# Side-chain requirements of a nanobody interface on a DUF1801 protein

The surface covered by the nanobody consisted of β-strands, a neighbouring helix and nearby loops, and presented a hydrophobic patch flanked by charged residues. It belonged to a DUF1801 domain-containing protein from Mucilaginibacter, possibly represented here by a single domain. All structures were computed, and every statement about binding is a prediction from a modelled interface rather than a measurement.

Target sequence: LSKPEPYQSCLLALRDIILRANPDICHVRKYQVPFFTYKDKKLGYLWLNGKKLMLGFCVDKKLQMEINPDVKPKDKYESIQIDPNADLPVEFILQKLQHYIGLIKKVQ

Starting nanobody: QVQLVESGGGLVQAGGSLRLSCAASGFVFKYYEMAWYRQAPGKEREWVAAIQGYDSDTKYADSVKGRFTISRDNAKNTVYLQMNSLKPEDTAVYYCYVNEGGDYWGQGTQVTVSA

Structure prediction before any mutation:
């Protein structure tokens, strides 16, 4: 059912921030984890495990090979822990989304 | 640019203590898990301890539980490793680590524990 506050409100706000950052961002469900895509490419996820609210950003190994062919490709996720009781780090989130969207755009 | 700078290593007798520091810059420190690794001569680098960003939740390798304490000061962008009851097998170069869109390591600080 619903998550207890402040987590439910925080999750809805984060989802809204992410979806409004770019019209080509979509929310999808994969492996019972809400994922976000940019033009069908992996972009990130929101995940609440107990009291740990995590926002993750993804690096697709095919994309990494195309950007830097001298580096052995890996599937990588970076993630940060969000404090649901503090102001949301909107500018940080938008800057990260812009960065990863930029990487996706470089491969057409 | 991400920078991690360790300090506090040295020579110490078995049973002694040292406190390592890692000064971090170039990223928003308080959001990221920080970790310590170590590498003894001729061995693979091994994980020692980690501390979460916001809630400062800690994890330890079995070999150091009860003897080492990881902590952080988000106002100073610094992570610490308090090492007590040191043993000769703790002798290694200790590295600070973060994953901020990639793996970032400090230069390492040598810890030598004599019998």

Residues are numbered sequentially along each chain, not by an antibody scheme. In the starting model, the binder's CDR1 covered target I80, P89 and F92, its CDR2 lay against K52, Q81 and D83, and its CDR3 met Y77, E78 and K96. Each mutant was made from, and compared with, the best design so far, termed the current lead.

## 1. G53->A

As a result of G53->A in CDR2, predicted affinity toward the target was lost relative to the starting design. The glycine had only grazed target Q81, and the alanine mutant could not be placed reliably on the target. So faint an original contact did not explain the loss, and the substitution was not retained.

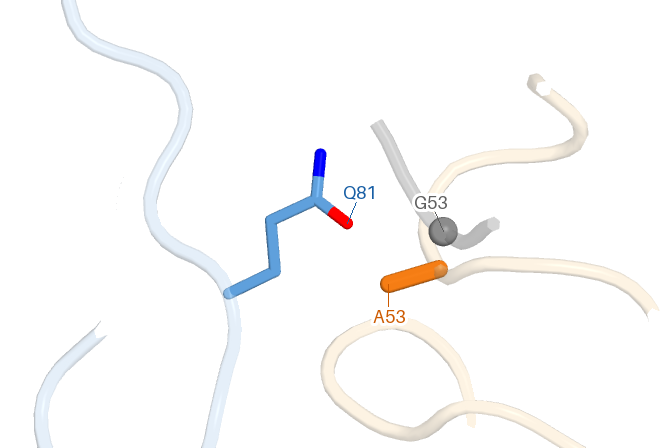
G53->A beside target Q81, with the old side chain in gray, the new one in orange and target residues in blue. The close-ups each come from a single predicted structure, whose polar contacts are dashed; the description keeps to bonds found in a majority of the models.

## 2. Y54->V and S56->L

After Y54->V and S56->L in CDR2, the binder was predicted to hold the target more tightly than the current lead did. Valine kept the tyrosine's backbone hydrogen bond to target Q81 and its packing against Q81 and D83, giving up the hydrogen bond to D83. Neither residue at position 56 touched the target steadily, while binder Q52 newly settled against Q81. The smaller valine may have let the loop sit closer, but neither substitution could be credited alone. Both were carried forward in the new lead.

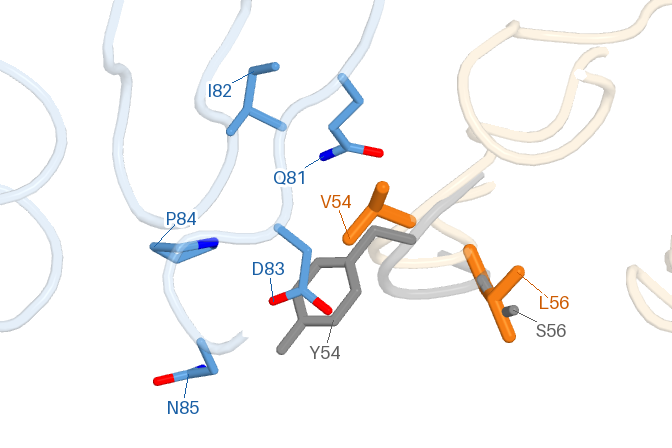
Y54->V and S56->L, with target Q81, I82 and D83.

## 3. Y31->Q

With Y31->Q introduced into CDR1, predicted affinity fell sharply. The tyrosine had rested on target I80, P89 and F92 while its main chain hydrogen-bonded to that of Q81. The mutant yielded no dependable binding geometry, probably because a flexible, polar amide was a poor cover for this hydrophobic patch.

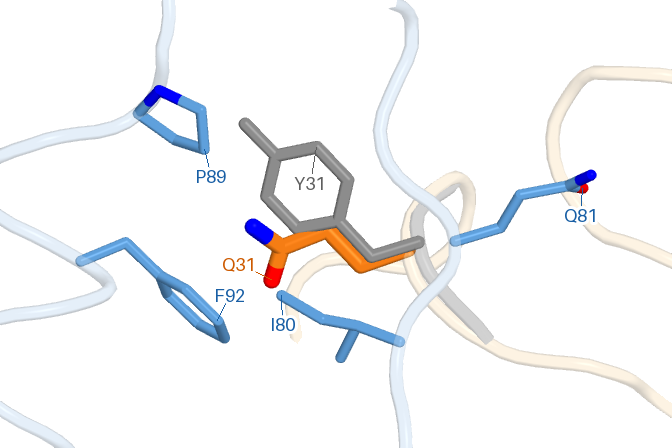
Y31->Q laid onto the earlier design's pose, with target I80, Q81, P89 and F92.

## 4. V54->M and N99->K

A binder carrying V54->M in CDR2 and N99->K in CDR3 was expected to underperform the current lead by a wide margin. Binder V54 had lain against target Q81 and D83, and N99 had hydrogen-bonded to the Y77 backbone while touching E78. The mutant's position on the target was uncertain. Lysine might have complemented E78 in charge, yet it could not reproduce the short amide's geometry; the loss could not be assigned to either substitution.

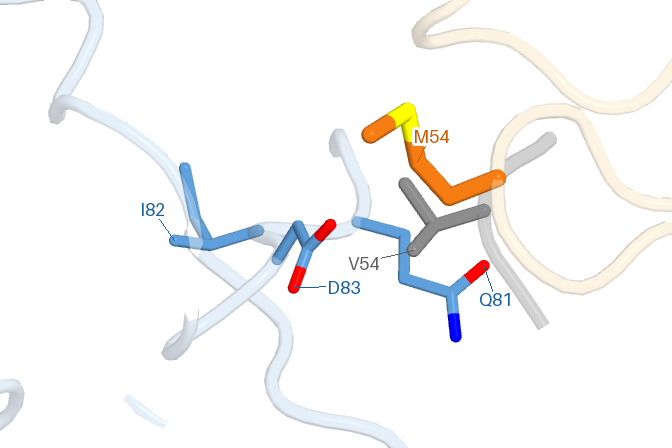
V54->M, with target Q81, I82 and D83.

## 5. Y31->S

Y31->S in CDR1 brought a large loss of predicted affinity. Serine preserved the main-chain bond to target Q81 and the contact with I80, but no longer reached P89 or F92. Binder Y32 gained packing against E78, evidently without compensating. Backbone pairing thus appeared insufficient unless the side chain also spanned the hydrophobic patch.

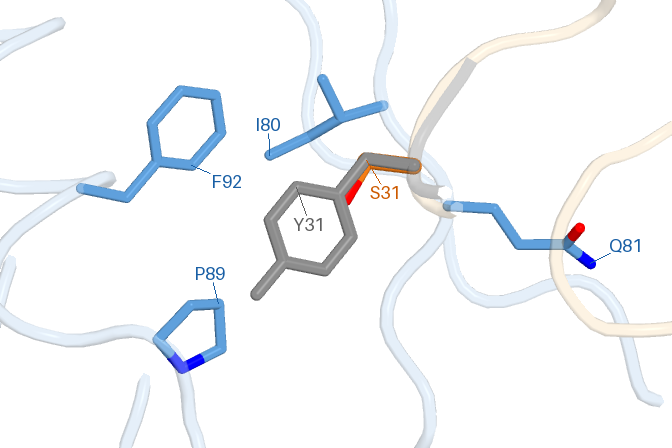
Y31->S, with target I80, Q81, P89 and F92.

## 6. D55->W

After D55->W in CDR2, the modelled hold on the target was far looser than that of the current lead. The aspartate had formed a salt bridge with target K52 and hydrogen-bonded to Q81 through backbone and side chain. Tryptophan lost these bonds and instead spread over target K52, L53, M54 and Q81, while binder Q52 gained a hydrogen bond to Q81. Broader packing was apparently a poor exchange for well-placed polar interactions.

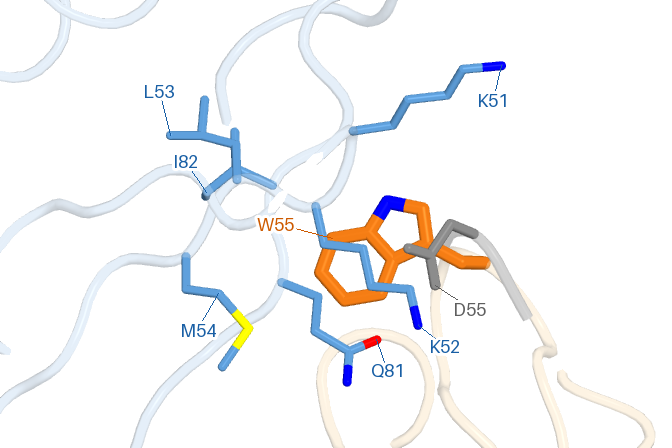
D55->W, with target K52, L53, M54 and Q81.

## 7. Y32->W

With Y32->W introduced into CDR1, computed affinity dropped steeply. The tyrosine had hydrogen-bonded to target E78 and leaned on I80 and F92, whereas the mutant had no reliably modelled complex. Tryptophan is also aromatic and can donate a hydrogen bond, but its larger ring and differently placed donor may not have fitted the site.

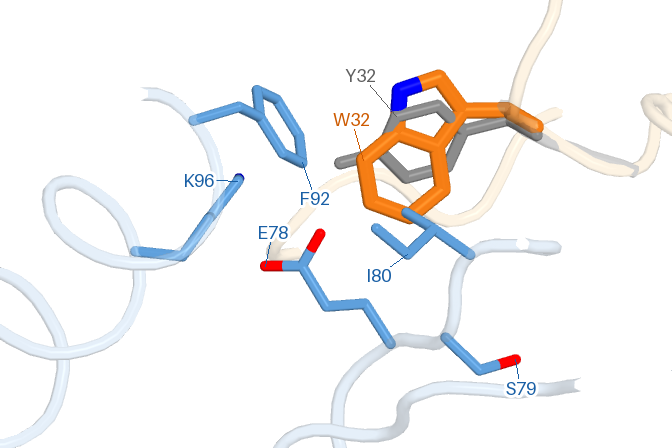
Y32->W laid onto the earlier design's pose, with target E78, I80, F92 and K96.

## 8. Y32->H

With Y32->H included in CDR1, the binder was predicted to underperform the current lead. Histidine retained the hydrogen bond to target E78 and the contact with I80, but lost F92. Its smaller, more polar ring seemed to supply only part of the tyrosine's function, which could explain a plain loss less severe than that with tryptophan.

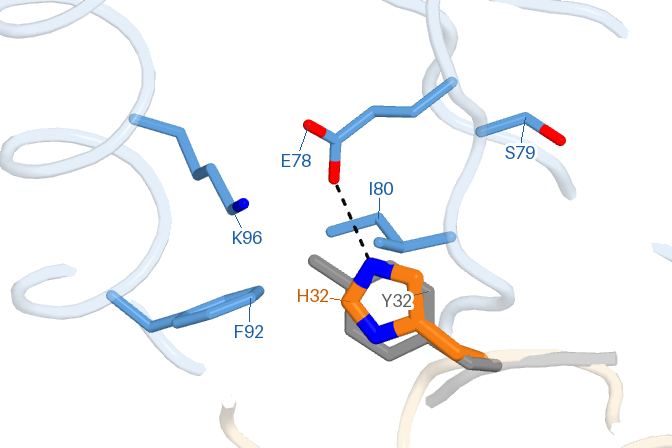
Y32->H, with target E78, I80 and F92.

## 9. D55->N

As a result of D55->N in CDR2, predicted affinity declined. Asparagine, similar in shape but neutral, kept the hydrogen bonds and packing with target Q81 and lost the salt bridge to target K52. Elsewhere, the salt bridges from binder D57 to target K52 and from binder D103 to target K74 disappeared, as did the packing of binder Q52 against Q81. The negative charge therefore seemed to matter, perhaps by steadying the wider interface.

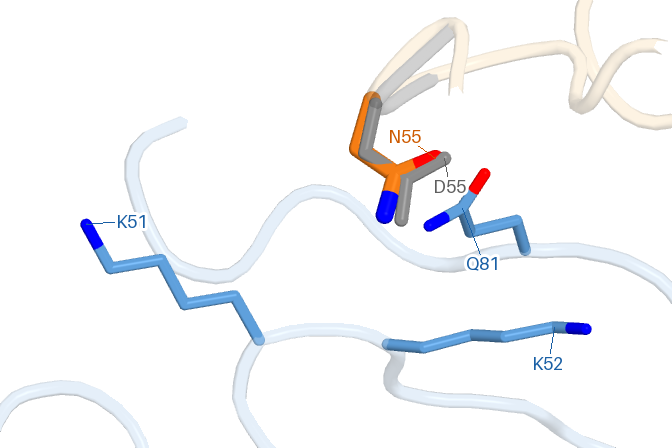
D55->N, with target K51, K52 and Q81.

## 10. Y32->M

After Y32->M in CDR1, the binder was expected to hold the target much more loosely than the current lead did. No trustworthy arrangement of the complex emerged. Methionine is hydrophobic, but it presumably lacked both a flat ring to set against target I80 and F92 and a donor for E78.

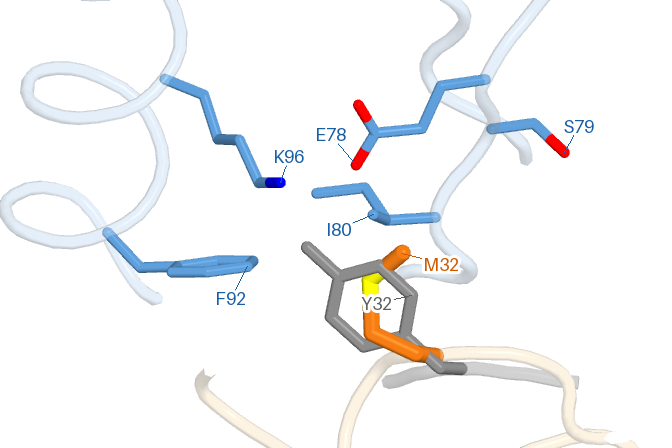
Y32->M, with target E78, I80 and F92.

## 11. Q52->L and G53->D

With Q52->L and G53->D introduced into CDR2, predicted affinity fell greatly. Both positions had previously contacted only target Q81. Leucine now touched target N49, K52, M54 and Q81, with a backbone hydrogen bond to the last, and the new aspartate formed a salt bridge with target K52. Binder K30 also gained a backbone bond to Q81, and Y32 contacted E78 more closely.

However, binder D55 lost its own salt bridge to target K52, and binder V54 lost its packing against Q81 and D83. The pair appeared to have rearranged the loop, trading established contacts for less favorable ones, although the share of each substitution was unresolved.

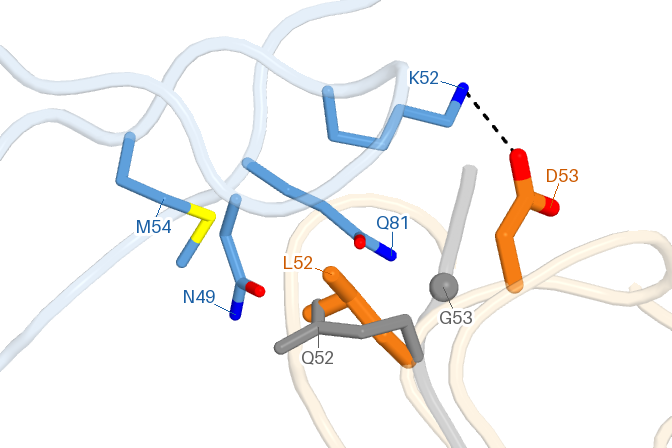
Q52->L and G53->D, with target N49, K52, M54 and Q81.

## 12. G53->A

With G53->A included in a CDR2 that now carried V54 and L56, the binder was predicted to outbind the current lead. Where glycine had merely brushed target Q81, alanine formed a backbone hydrogen bond to it. Alanine restricts backbone freedom and may have favored a suitable loop conformation. Since the same substitution had been unfavorable in the starting design, its effect apparently depended on the neighbouring residues. This mutant became the lead.

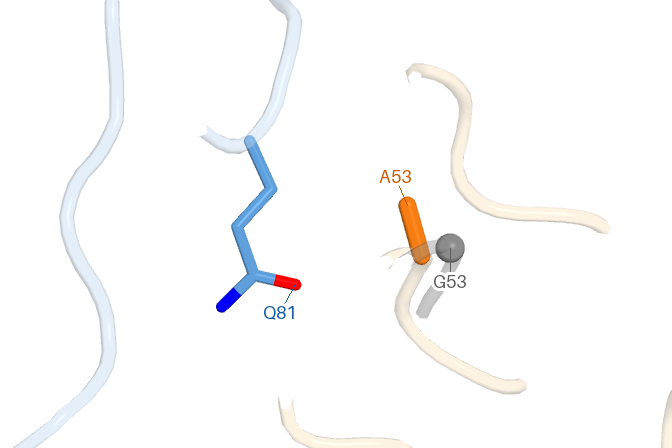
G53->A, with target Q81.

## 13. Y31->I

As a result of Y31->I in CDR1, much predicted affinity was lost. The mutant could not be positioned with confidence, so hydrophobicity alone did not seem to replace the tyrosine over target I80, P89 and F92. Isoleucine branches next to the backbone, which may have limited its reach or disturbed the main-chain pairing with Q81.

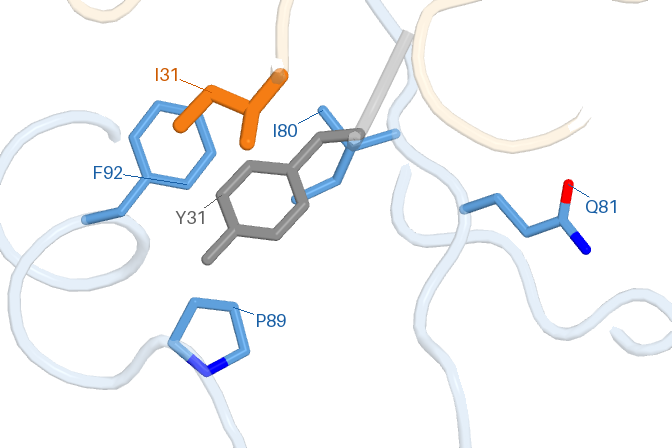
Y31->I, with target I80, Q81, P89 and F92.

## 14. Q52->E and E100->D

After Q52->E in CDR2 and E100->D in CDR3, the predicted hold was looser than that of the current lead. Binder Q52 had packed against target M54 and Q81, whereas glutamate only skimmed these residues and target K52. Binder E100 had formed a salt bridge with target K96, despite lying near the like-charged E78. The shorter aspartate made a backbone hydrogen bond with K96 instead, and binder G101 lost its backbone bond to E78. Either substitution, or both, could have caused the decline.

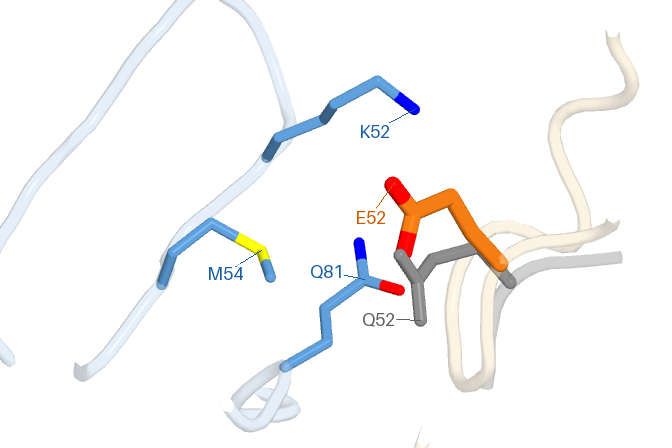
Q52->E, with target K52, M54 and Q81.

## 15. Y31->L

With Y31->L introduced into CDR1, predicted affinity held roughly steady. Leucine reproduced the tyrosine's packing against target I80, P89 and F92 and its main-chain bond to Q81. Binder Y32 gained packing against E78, while N99 lost it. An aromatic ring therefore appeared dispensable here, and the contrast with isoleucine pointed to the importance of shape. Offering no clear advantage, the substitution was not carried forward.

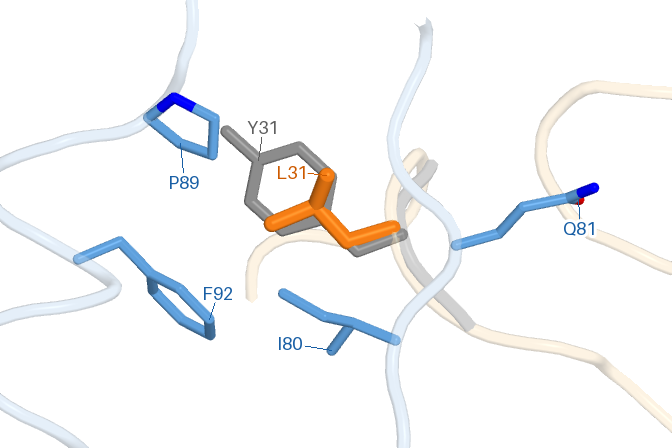
Y31->L, with target I80, Q81, P89 and F92.

## 16. Y31->L and Y32->P

When Y31->L and Y32->P were both included in CDR1, the binder was expected to fall far short of the current lead. Its placement on the target was unreliable. Because leucine alone had been tolerated, proline was the likely cause. It removed the ring and hydroxyl that had engaged target I80, F92 and E78, and may also have distorted the loop backbone.

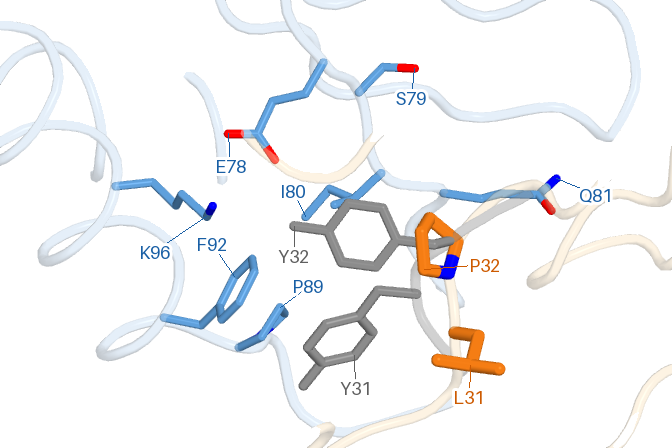
Y31->L and Y32->P laid onto the earlier design's pose, with target E78, I80, Q81, P89 and F92.

## 17. Y32->T

Y32->T in CDR1 resulted in a large loss of predicted affinity, and no well-defined complex was obtained. Threonine retained a hydroxyl, but on a side chain probably too short to reach target E78 or to cover I80 and F92. The lead was unchanged.

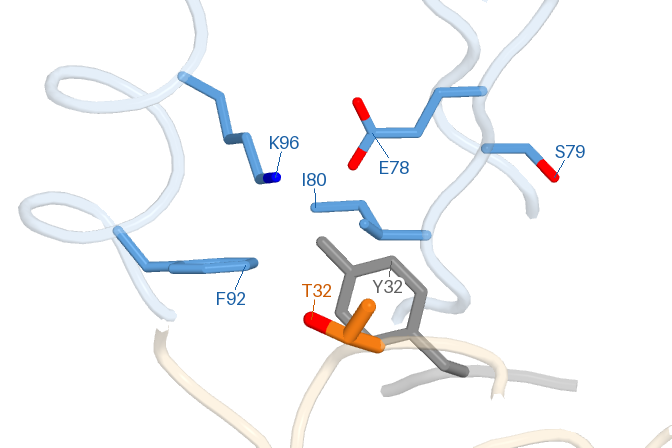
Y32->T, with target E78, I80 and F92.

## The final design and the requirements of the site

The best design was mutant 12, which combined G53->A, Y54->V and S56->L, all in CDR2. Its interface was modelled with confidence, and its predicted binding was far better than that of the starting nanobody.

Final sequence: QVQLVESGGGLVQAGGSLRLSCAASGFVFKYYEMAWYRQAPGKEREWVAAIQAVDLDTKYADSVKGRFTISRDNAKNTVYLQMNSLKPEDTAVYYCYVNEGGDYWGQGTQVTVSA

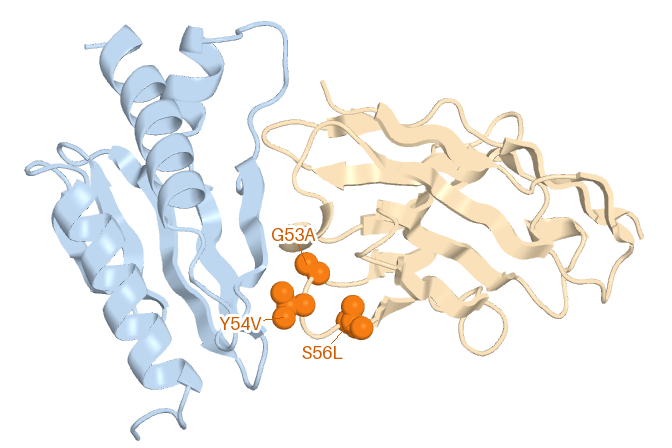
The final complex, with the target in pale blue, the binder in pale orange and side chains that differ from the start as orange spheres.

The predictions favored thorough coverage of target I80, P89 and F92 by CDR1. Binder position 31 needed a hydrophobic side chain of suitable reach and shape, either tyrosine or leucine, with its backbone paired to target Q81; glutamine, serine and isoleucine were strongly disfavored. Position 32 favored tyrosine over every alternative tried, probably because it alone combined packing against I80 and F92 with a hydrogen bond to E78.

In CDR2, the models favored backbone hydrogen bonds to target Q81 from binder positions 53 to 55, with alanine at 53 beneficial in the presence of V54 and L56. Position 55 called for aspartate, which joined binder D57 in pairing with target K52; a neutral amide or a bulky aromatic there lowered predicted affinity. Binder Q52, N99 and E100 were changed only in paired substitutions, so the case for retaining their respective contacts with target M54 and Q81, Y77 and E78, and K96 was less certain. Overall, the predictions favored preserving the hydrophobic cover and the existing salt bridges, and avoiding new contacts gained at their expense.